Editing a helical minibinder against a cyanobacterial protein

The target is a peptide ABC transporter substrate-binding protein from Cyanophyceae, possibly just one domain of it: MAEEFLSNADANIPPIDPPIDPPADRPKKRDRREAVRIIVVGSDPGITNIVYTLFLKEFAEIYEWSDPLPEPNTGKLMRVVTKYVNLE

The starting binder has 94 residues: MSAEEAIRAMELFERAVKREDRRAVRREAEKAIRKLKRAERRSRGKKREKYRKLKAYMKELLEASELAEDLMSEPFQELLRKASRKFKRLARED

Co-folded model of the target and the binder:
């Protein structure tokens, strides 16, 4: 049922979306990529402005973002992108 | 759907924008989206991902056009130029 009702912190953030590509089930070999989620919360026009701005700045492609979802704490909308960052 | 068909769809969309004809903008975008959705469903692997990405470009451009008060404004035009270039490059990829 509705199992995600918790405190006001990390528990209300949706889980990381599945990877766009299937994960390679290869052993790690010094590739220290970390999945980092970026969540933009606001109105539809506000989120749209941010998403398109980040696209124009070459930060993320338009197709990397989730479709708008309800944000559980505020009732606003959110869109999520996962970035893989290489640490060292 | 061939690369030429996808590029023509984007060019028809761009021409509608230049005419400032919002009904044509929506019509060409929705037509392209339907064709891309069909191509996506009939494909697999990397080809399916290509059509999904092409569809995403067209969907977001349609949304941006509906939010823009002026289709000839620089913010929308910059978005269109960049997205159209990436769309056409992606369409040509094998």
């Amino acid at each position: 049922m509705a199992e995600e009702f918790l405190s006001n912190a990390d528990a209300n953030i949706p889980p990381i979306d599945p990877p766009i590509d299937p994960p390679a089930d290869r052993p790690k070999k010094r590739d220290r990529r970390e999945a980092v989620r970026i969540i933009v919360v606001g109105s539809d026009p506000g989120i749209t402005n941010i998403v398109y701005t980040l696209f124009l700045k070459e930060f993320a492609e338009i197709y990397e973002w989730s479709d708008p979802l309800p944000e559980p704490n505020t009732g606003k909308l959110m869109r999520v992108v996962t970035k893989y960052v290489n640490l060292e | 759907m061939s690369a030429e068909e996808a590029i023509r769809a984007m060019e028809l969309f761009e021409r509608a924008v230049k005419r400032e004809d919002r009904r044509a903008v929506r019509r060409e975008a929705e037509k392209a989206i339907r064709k891309l959705k069909r191509a996506e469903r009939r494909s697999r692997g990397k080809k399916r991902e290509k059509y999904r990405k092409l569809k995403a470009y067209m969907k977001e451009l349609l949304e941006a056009s509906e939010l823009a008060e002026d289709l000839m404004s620089e913010p929308f035009q910059e978005l269109l130029r960049k997205a159209s270039r990436k769309f056409k490059r992606l369409a040509r990829e094998d």

The site is largely helical. The target offers aromatic and aliphatic side chains at Y52, F55, L56, I62 and Y63, with acidic D44, E58 and E61 nearby, and the binder meets them with its third and fourth helices. Every structure and binding effect here is a computational prediction, not a measurement. Each design is made from, and compared with, the incumbent, the best design so far. Edits always refer to the binder.

The first design is R52Y+Y57I, both in helix 3. Binder R52 grazes target Y63, while Y57 packs against target F55 and Y63 and hydrogen-bonds to E61. The predicted effect is strongly negative. The binder shifts, its new tyrosine only brushes target Y63 and W65, and I57 keeps just the Y63 contact. Isoleucine probably lacks the reach to replace the ring.

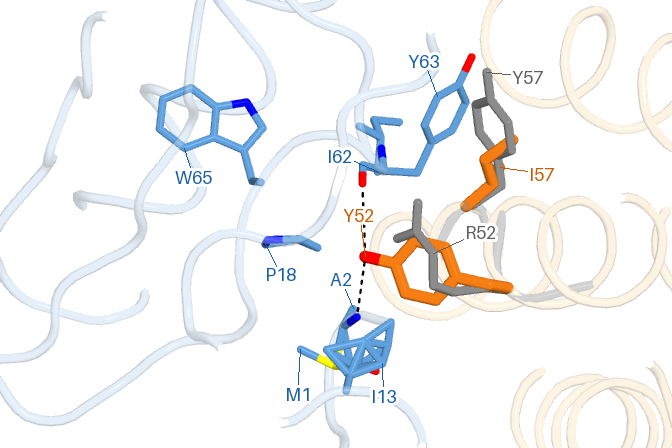
Y57I and R52Y near target I62, Y63 and W65, with old side chains gray, new ones orange and target residues blue. Throughout, dashed lines are the polar contacts of just the one model drawn; some don't hold up in repeat predictions, and the text doesn't count them.

A56E+A64M+A83G changes three alanines, which lie against target Y63, Y52 and F55, respectively. This design is far inferior by the score. No reliable pose emerges. The larger side chains may crowd close-fitting spots, and glycine may loosen helix 4, but the effects cannot be separated.

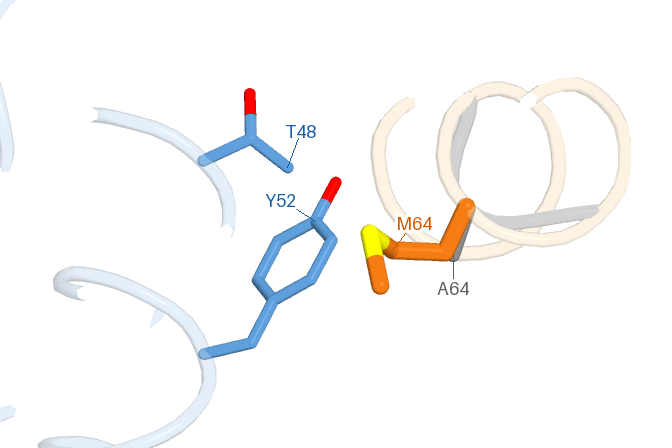
A64M beside target T48 and Y52.

K53R+Y57I pairs a swap at the lysine resting on target Y63 with the same replacement of Y57, the partner of target F55, E61 and Y63. It is a poorer predicted binder. R53 stays on Y63, but I57 again misses F55 and E61, and binder K82 again loses its salt bridge to target E58. Suspicion falls on the edit these two designs share, Y57I.

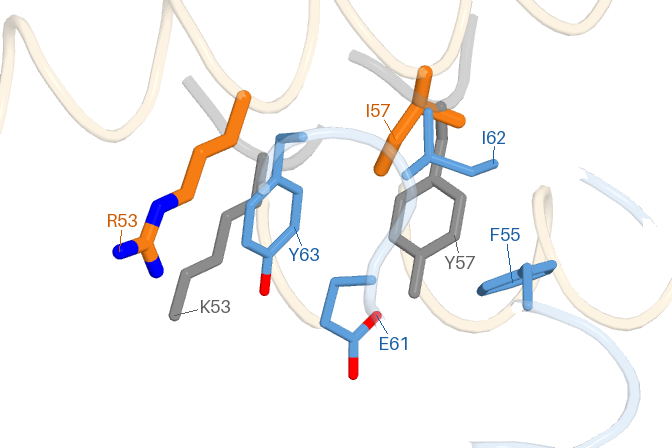
Y57I and K53R with target F55, E61, I62 and Y63.

In helix 4, L79F+K86R alters a leucine lying on target Y52 and F55 and a lysine that touches F55 and pairs with E58 and E61. The combination is predicted to be neutral. Binder F79 adds target I62 to its neighbors, and R86 keeps both salt bridges. Each edit preserves the local chemistry, which may be why little changes.

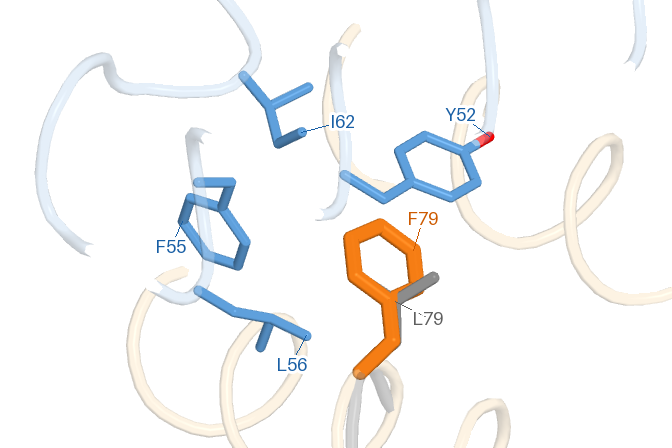
L79F among target Y52, F55, L56 and I62.

Next comes K18R+R41S+E60N. K18 and R41 have no lasting contact with the target, but E60 packs against target Y52 and I62, hydrogen-bonds to Y52 and forms a salt bridge with target R79. The change is computed to be unfavorable. The binder shifts, N60 hydrogen-bonds to target E61 and the backbone of I62, and binder K53 and A56 leave target Y63. The new bonds apparently do not make up for the old arrangement.

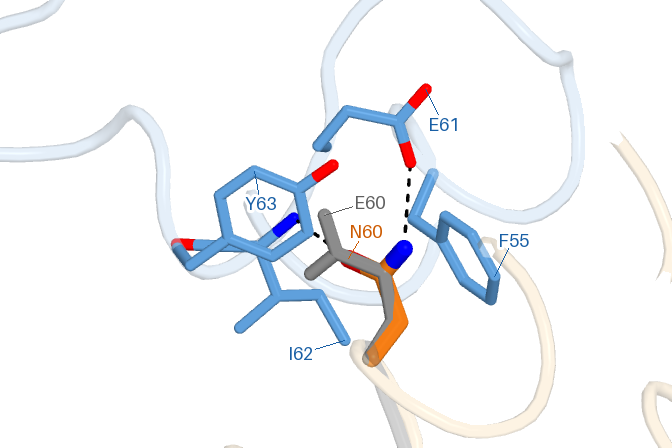
E60N with target F55, E61, I62 and Y63.

K53R+E78L edits the residues that sit against target Y63 and L56, respectively. The score is essentially unchanged. R53 holds the Y63 contact, while L78 hardly reaches L56. Arginine seems an acceptable stand-in for lysine here, which strengthens the case against Y57I.

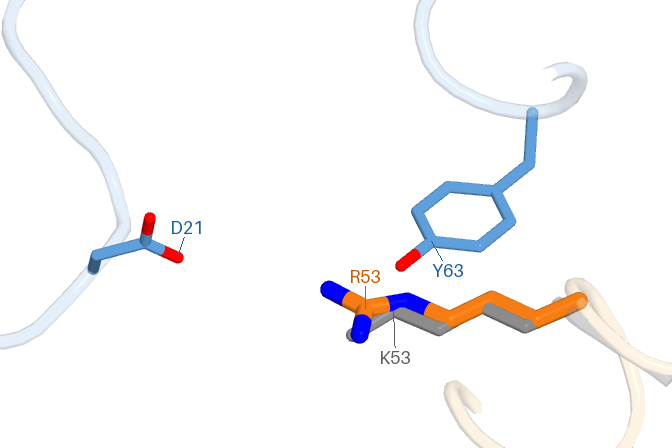
K53R near target D21 and Y63.

E60V+A64E replaces two neighbors of target Y52, including the glutamate paired with target R79. The edits are predicted to be strongly deleterious. The model finds no convincing placement for the binder. Valine may be too short at 60, and a charged side chain may fit badly where A64 meets the ring.

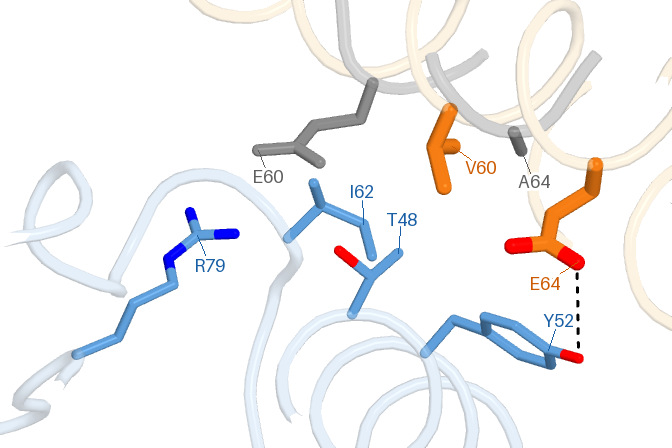
E60V and A64E with target T48, Y52, I62 and R79.

In K53M+A64S+L79I, the old residues touch target Y63, Y52, and both Y52 and F55, in that order. The result is inferior by the score. M53 and S64 keep their partners, but binder I79 trades target F55 for L56. That trade could matter, as could the lost charge at 53 or the added hydroxyl at 64.

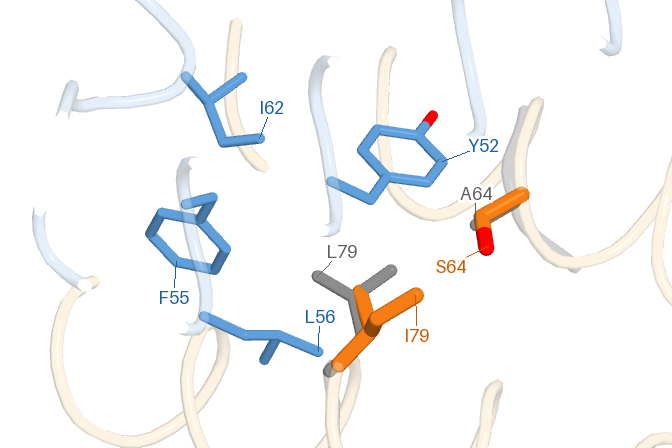
L79I and A64S with target Y52, F55, L56 and I62.

Y57F+L67I removes the hydroxyl that bonds to target E61 and reshapes the leucine on target T48. The predicted effect is about nil. F57 still covers F55 and Y63 and adds I62, while I67 remains on T48. The ring at 57 therefore seems to matter more than its hydrogen bond.

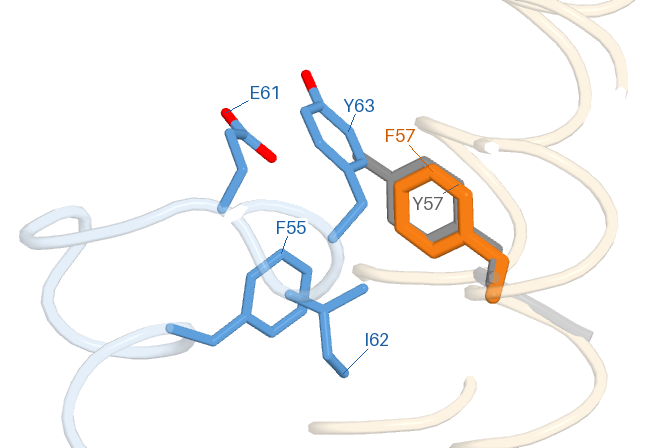
Y57F with target F55, E61, I62 and Y63.

R52Q+K53V+L67Y changes two basic residues beside target Y63, along with the leucine on T48. This is a much poorer predicted binder. Q52 loses touch with the target, V53 stays on Y63, and Y67 moves from T48 to target P45. Removing two positive charges near an acidic surface may hurt, as may a bulky ring at 67.

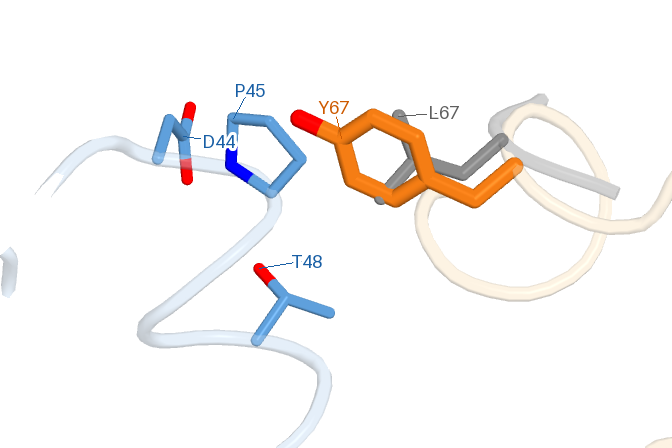
L67Y beside target D44, P45 and T48.

With E63K+P75R+L79M, the edits fall on a glutamate close to the like-charged target D44, a proline with no stable target contact, and the leucine on target Y52 and F55. The design is superior by the score and becomes the incumbent, carrying all three edits forward. K63 forms a salt bridge with D44, although it also lies near the positive target R79. R75 hydrogen-bonds to target T53 and the backbone of N49, and M79 keeps both aromatic partners. Turning repulsion into attraction and adding polar contacts are both plausible causes, but neither is tested alone.

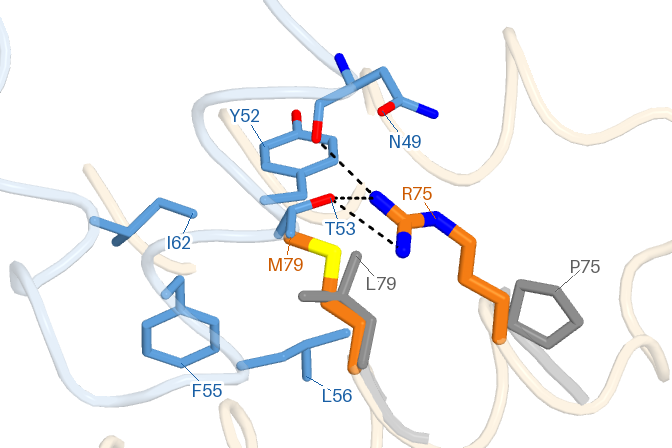
L79M and P75R with target N49, Y52, T53 and F55.

K53V+M79Q+K86R alters the lysine on target Y63, the new methionine on Y52 and F55, and the lysine bridging target E58 and E61. It is computed to be very unfavorable. V53 and Q79 keep those neighbors, but R86 bridges only to E61, and binder Y57 leaves F55. K86R was tolerated before, so a polar amide in a hydrophobic patch and the short valine are likelier culprits.

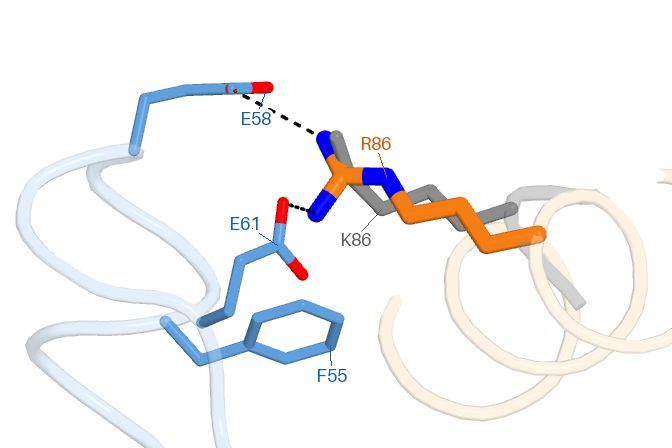
K86R with target F55, E58 and E61.

K53I+Y57R replaces two residues flanking target Y63; Y57 also contacts target F55, E61 and I62. The predicted effect is sharply negative. No dependable pose is found. Arginine could in principle pair with E61, but it is probably a poor substitute for a ring among these hydrophobic side chains.

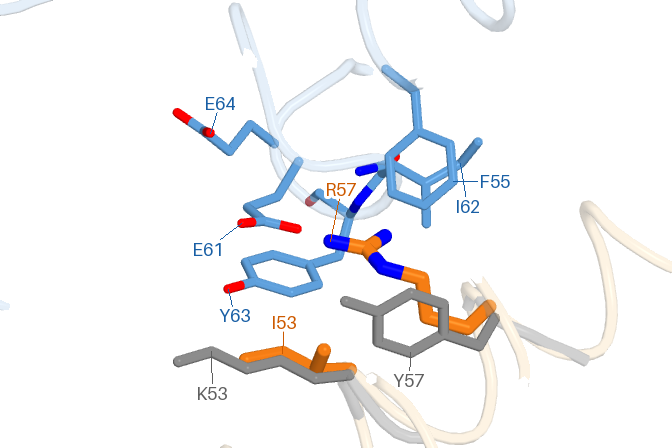
Y57R and K53I with target F55, E61, I62 and Y63.

Y57P+E60D changes that same tyrosine and shortens the glutamate that engages target Y52, I62 and R79. By the score, it falls far below the incumbent. P57 has no steady partner, and D60 leaves Y52 for target Y63 and E61, bonding to the I62 backbone. Proline probably disturbs helix 3, while the aspartate now sits beside another negative charge.

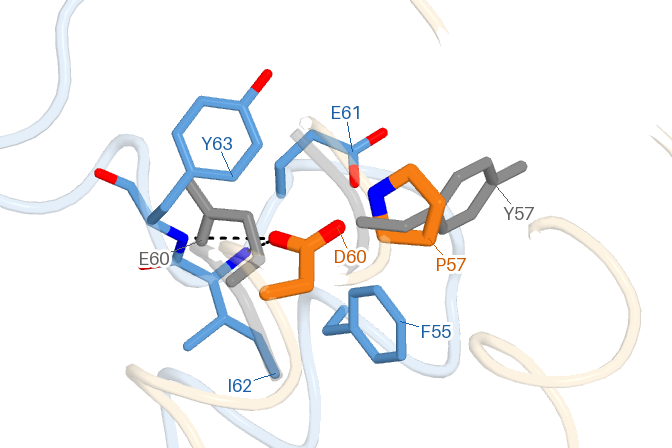
E60D and Y57P with target F55, E61, I62 and Y63.

In E60V+M79W, both old residues lie against target Y52, with E60 also touching I62 and M79 touching F55. The pair is predicted to be highly deleterious. V60 retains only I62. W79 spreads across target Y52, F55, L56 and I62, but binder R75 loses its bond to N49. Valine seems to give up too much, and tryptophan may be oversized despite its extra contacts.

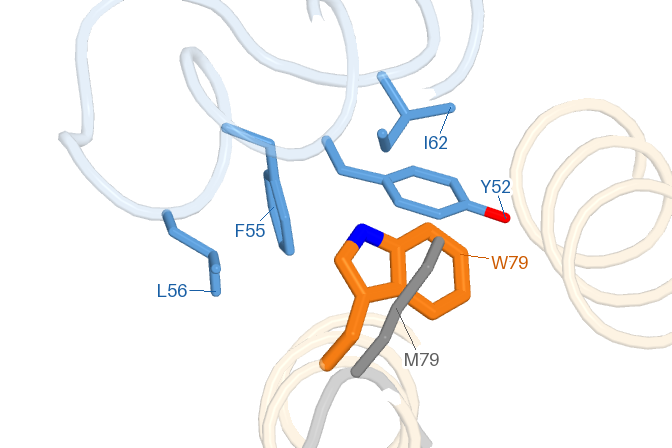
M79W among target Y52, F55, L56 and I62.

Y57H+M79K edits the two residues that flank target F55, one from each interface helix. The outcome is a far poorer predicted binder. Its position on the target is unresolved. A smaller, more polar ring and a charged lysine probably both suit this hydrophobic surface badly.

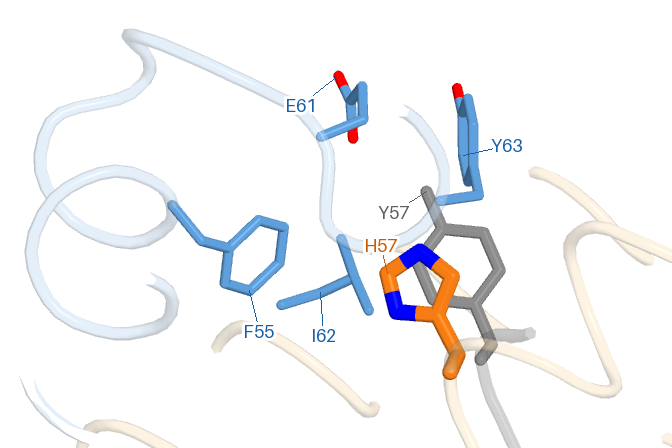
Y57H with target F55, E61, I62 and Y63.

E60F+A83V replaces the glutamate bonded to target Y52 and R79 and enlarges the alanine on target F55. The change is predicted to be beneficial, and both edits pass into a new incumbent. The binder shifts so that F60 packs against target T48, Y52 and I62, and V83 against I62. Binder K59 gains a salt bridge to target D67, while Y57 leaves F55 and A64 leaves Y52. Unlike the shorter residues tried at 60, phenylalanine keeps both Y52 and I62, and that packing may outweigh the lost polar bonds. V83 could share the credit.

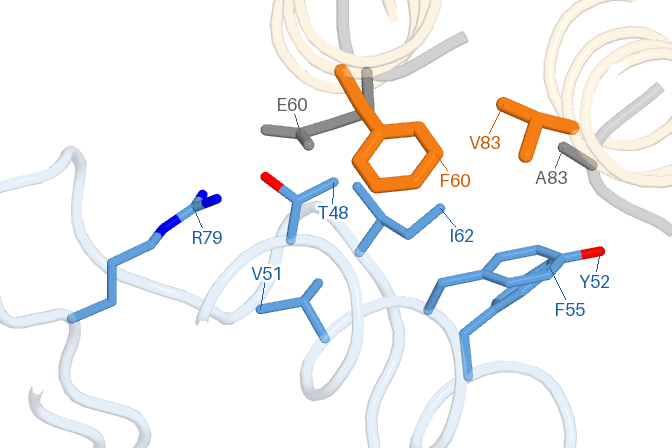
E60F and A83V with target T48, Y52, F55 and I62.

R75I+M79L changes an arginine that now only skims target N49 and Y52, and restores leucine in place of the methionine on Y52. It is computed to be strongly unfavorable. Both new residues touch Y52, and L79 also reaches F55, but binder K59 loses its bridge to target D67 and V83 slips from I62 to F55. The local contacts do not explain so large a drop, though the edits may unsettle the shifted pose.

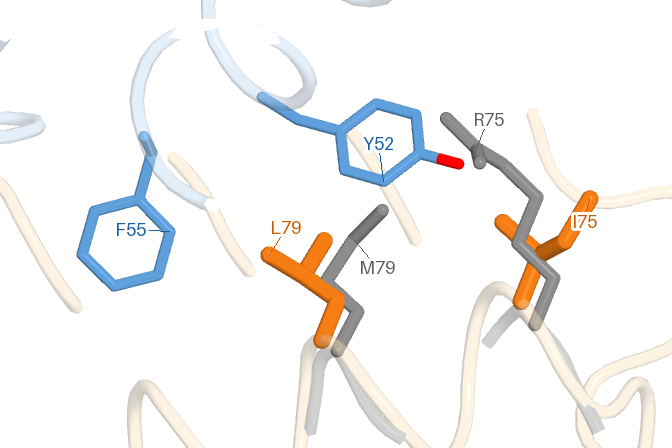
M79L and R75I with target Y52 and F55.

The best design overall is E60F+E63K+P75R+L79M+A83V, far superior to the start by the score and with a confidently modelled interface: MSAEEAIRAMELFERAVKREDRRAVRREAEKAIRKLKRAERRSRGKKREKYRKLKAYMKFLLKASELAEDLMSERFQEMLRKVSRKFKRLARED

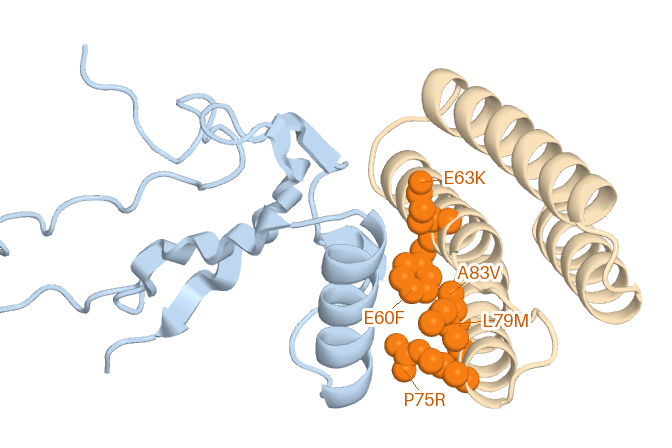
The final complex, with the target pale blue, the binder pale orange and side chains that differ from the start as orange spheres.

The predictions favor a hydrophobic center over target Y52, I62 and Y63. Binder position 57 appears to need tyrosine or phenylalanine. Position 60 does best with phenylalanine, in company with valine at 83, while glutamate is workable. Position 79 suits methionine, with leucine or phenylalanine serviceable in the starting pose. Alanines at 56 and 64 and leucine or isoleucine at 67 complete the face.

Around that center, the predictions favor long, positive binder side chains: K59 for target D67, K63 for D44, K86 for E61 and F55, K82 against L56, lysine or arginine at 53 against Y63, and arginine at 52 and 75. They argue against short side chains at 60, proline or other substitutes for the ring at 57, polar residues or tryptophan at 79, and bulk at 64 or 67. Because every design combines edits, these preferences remain inferences.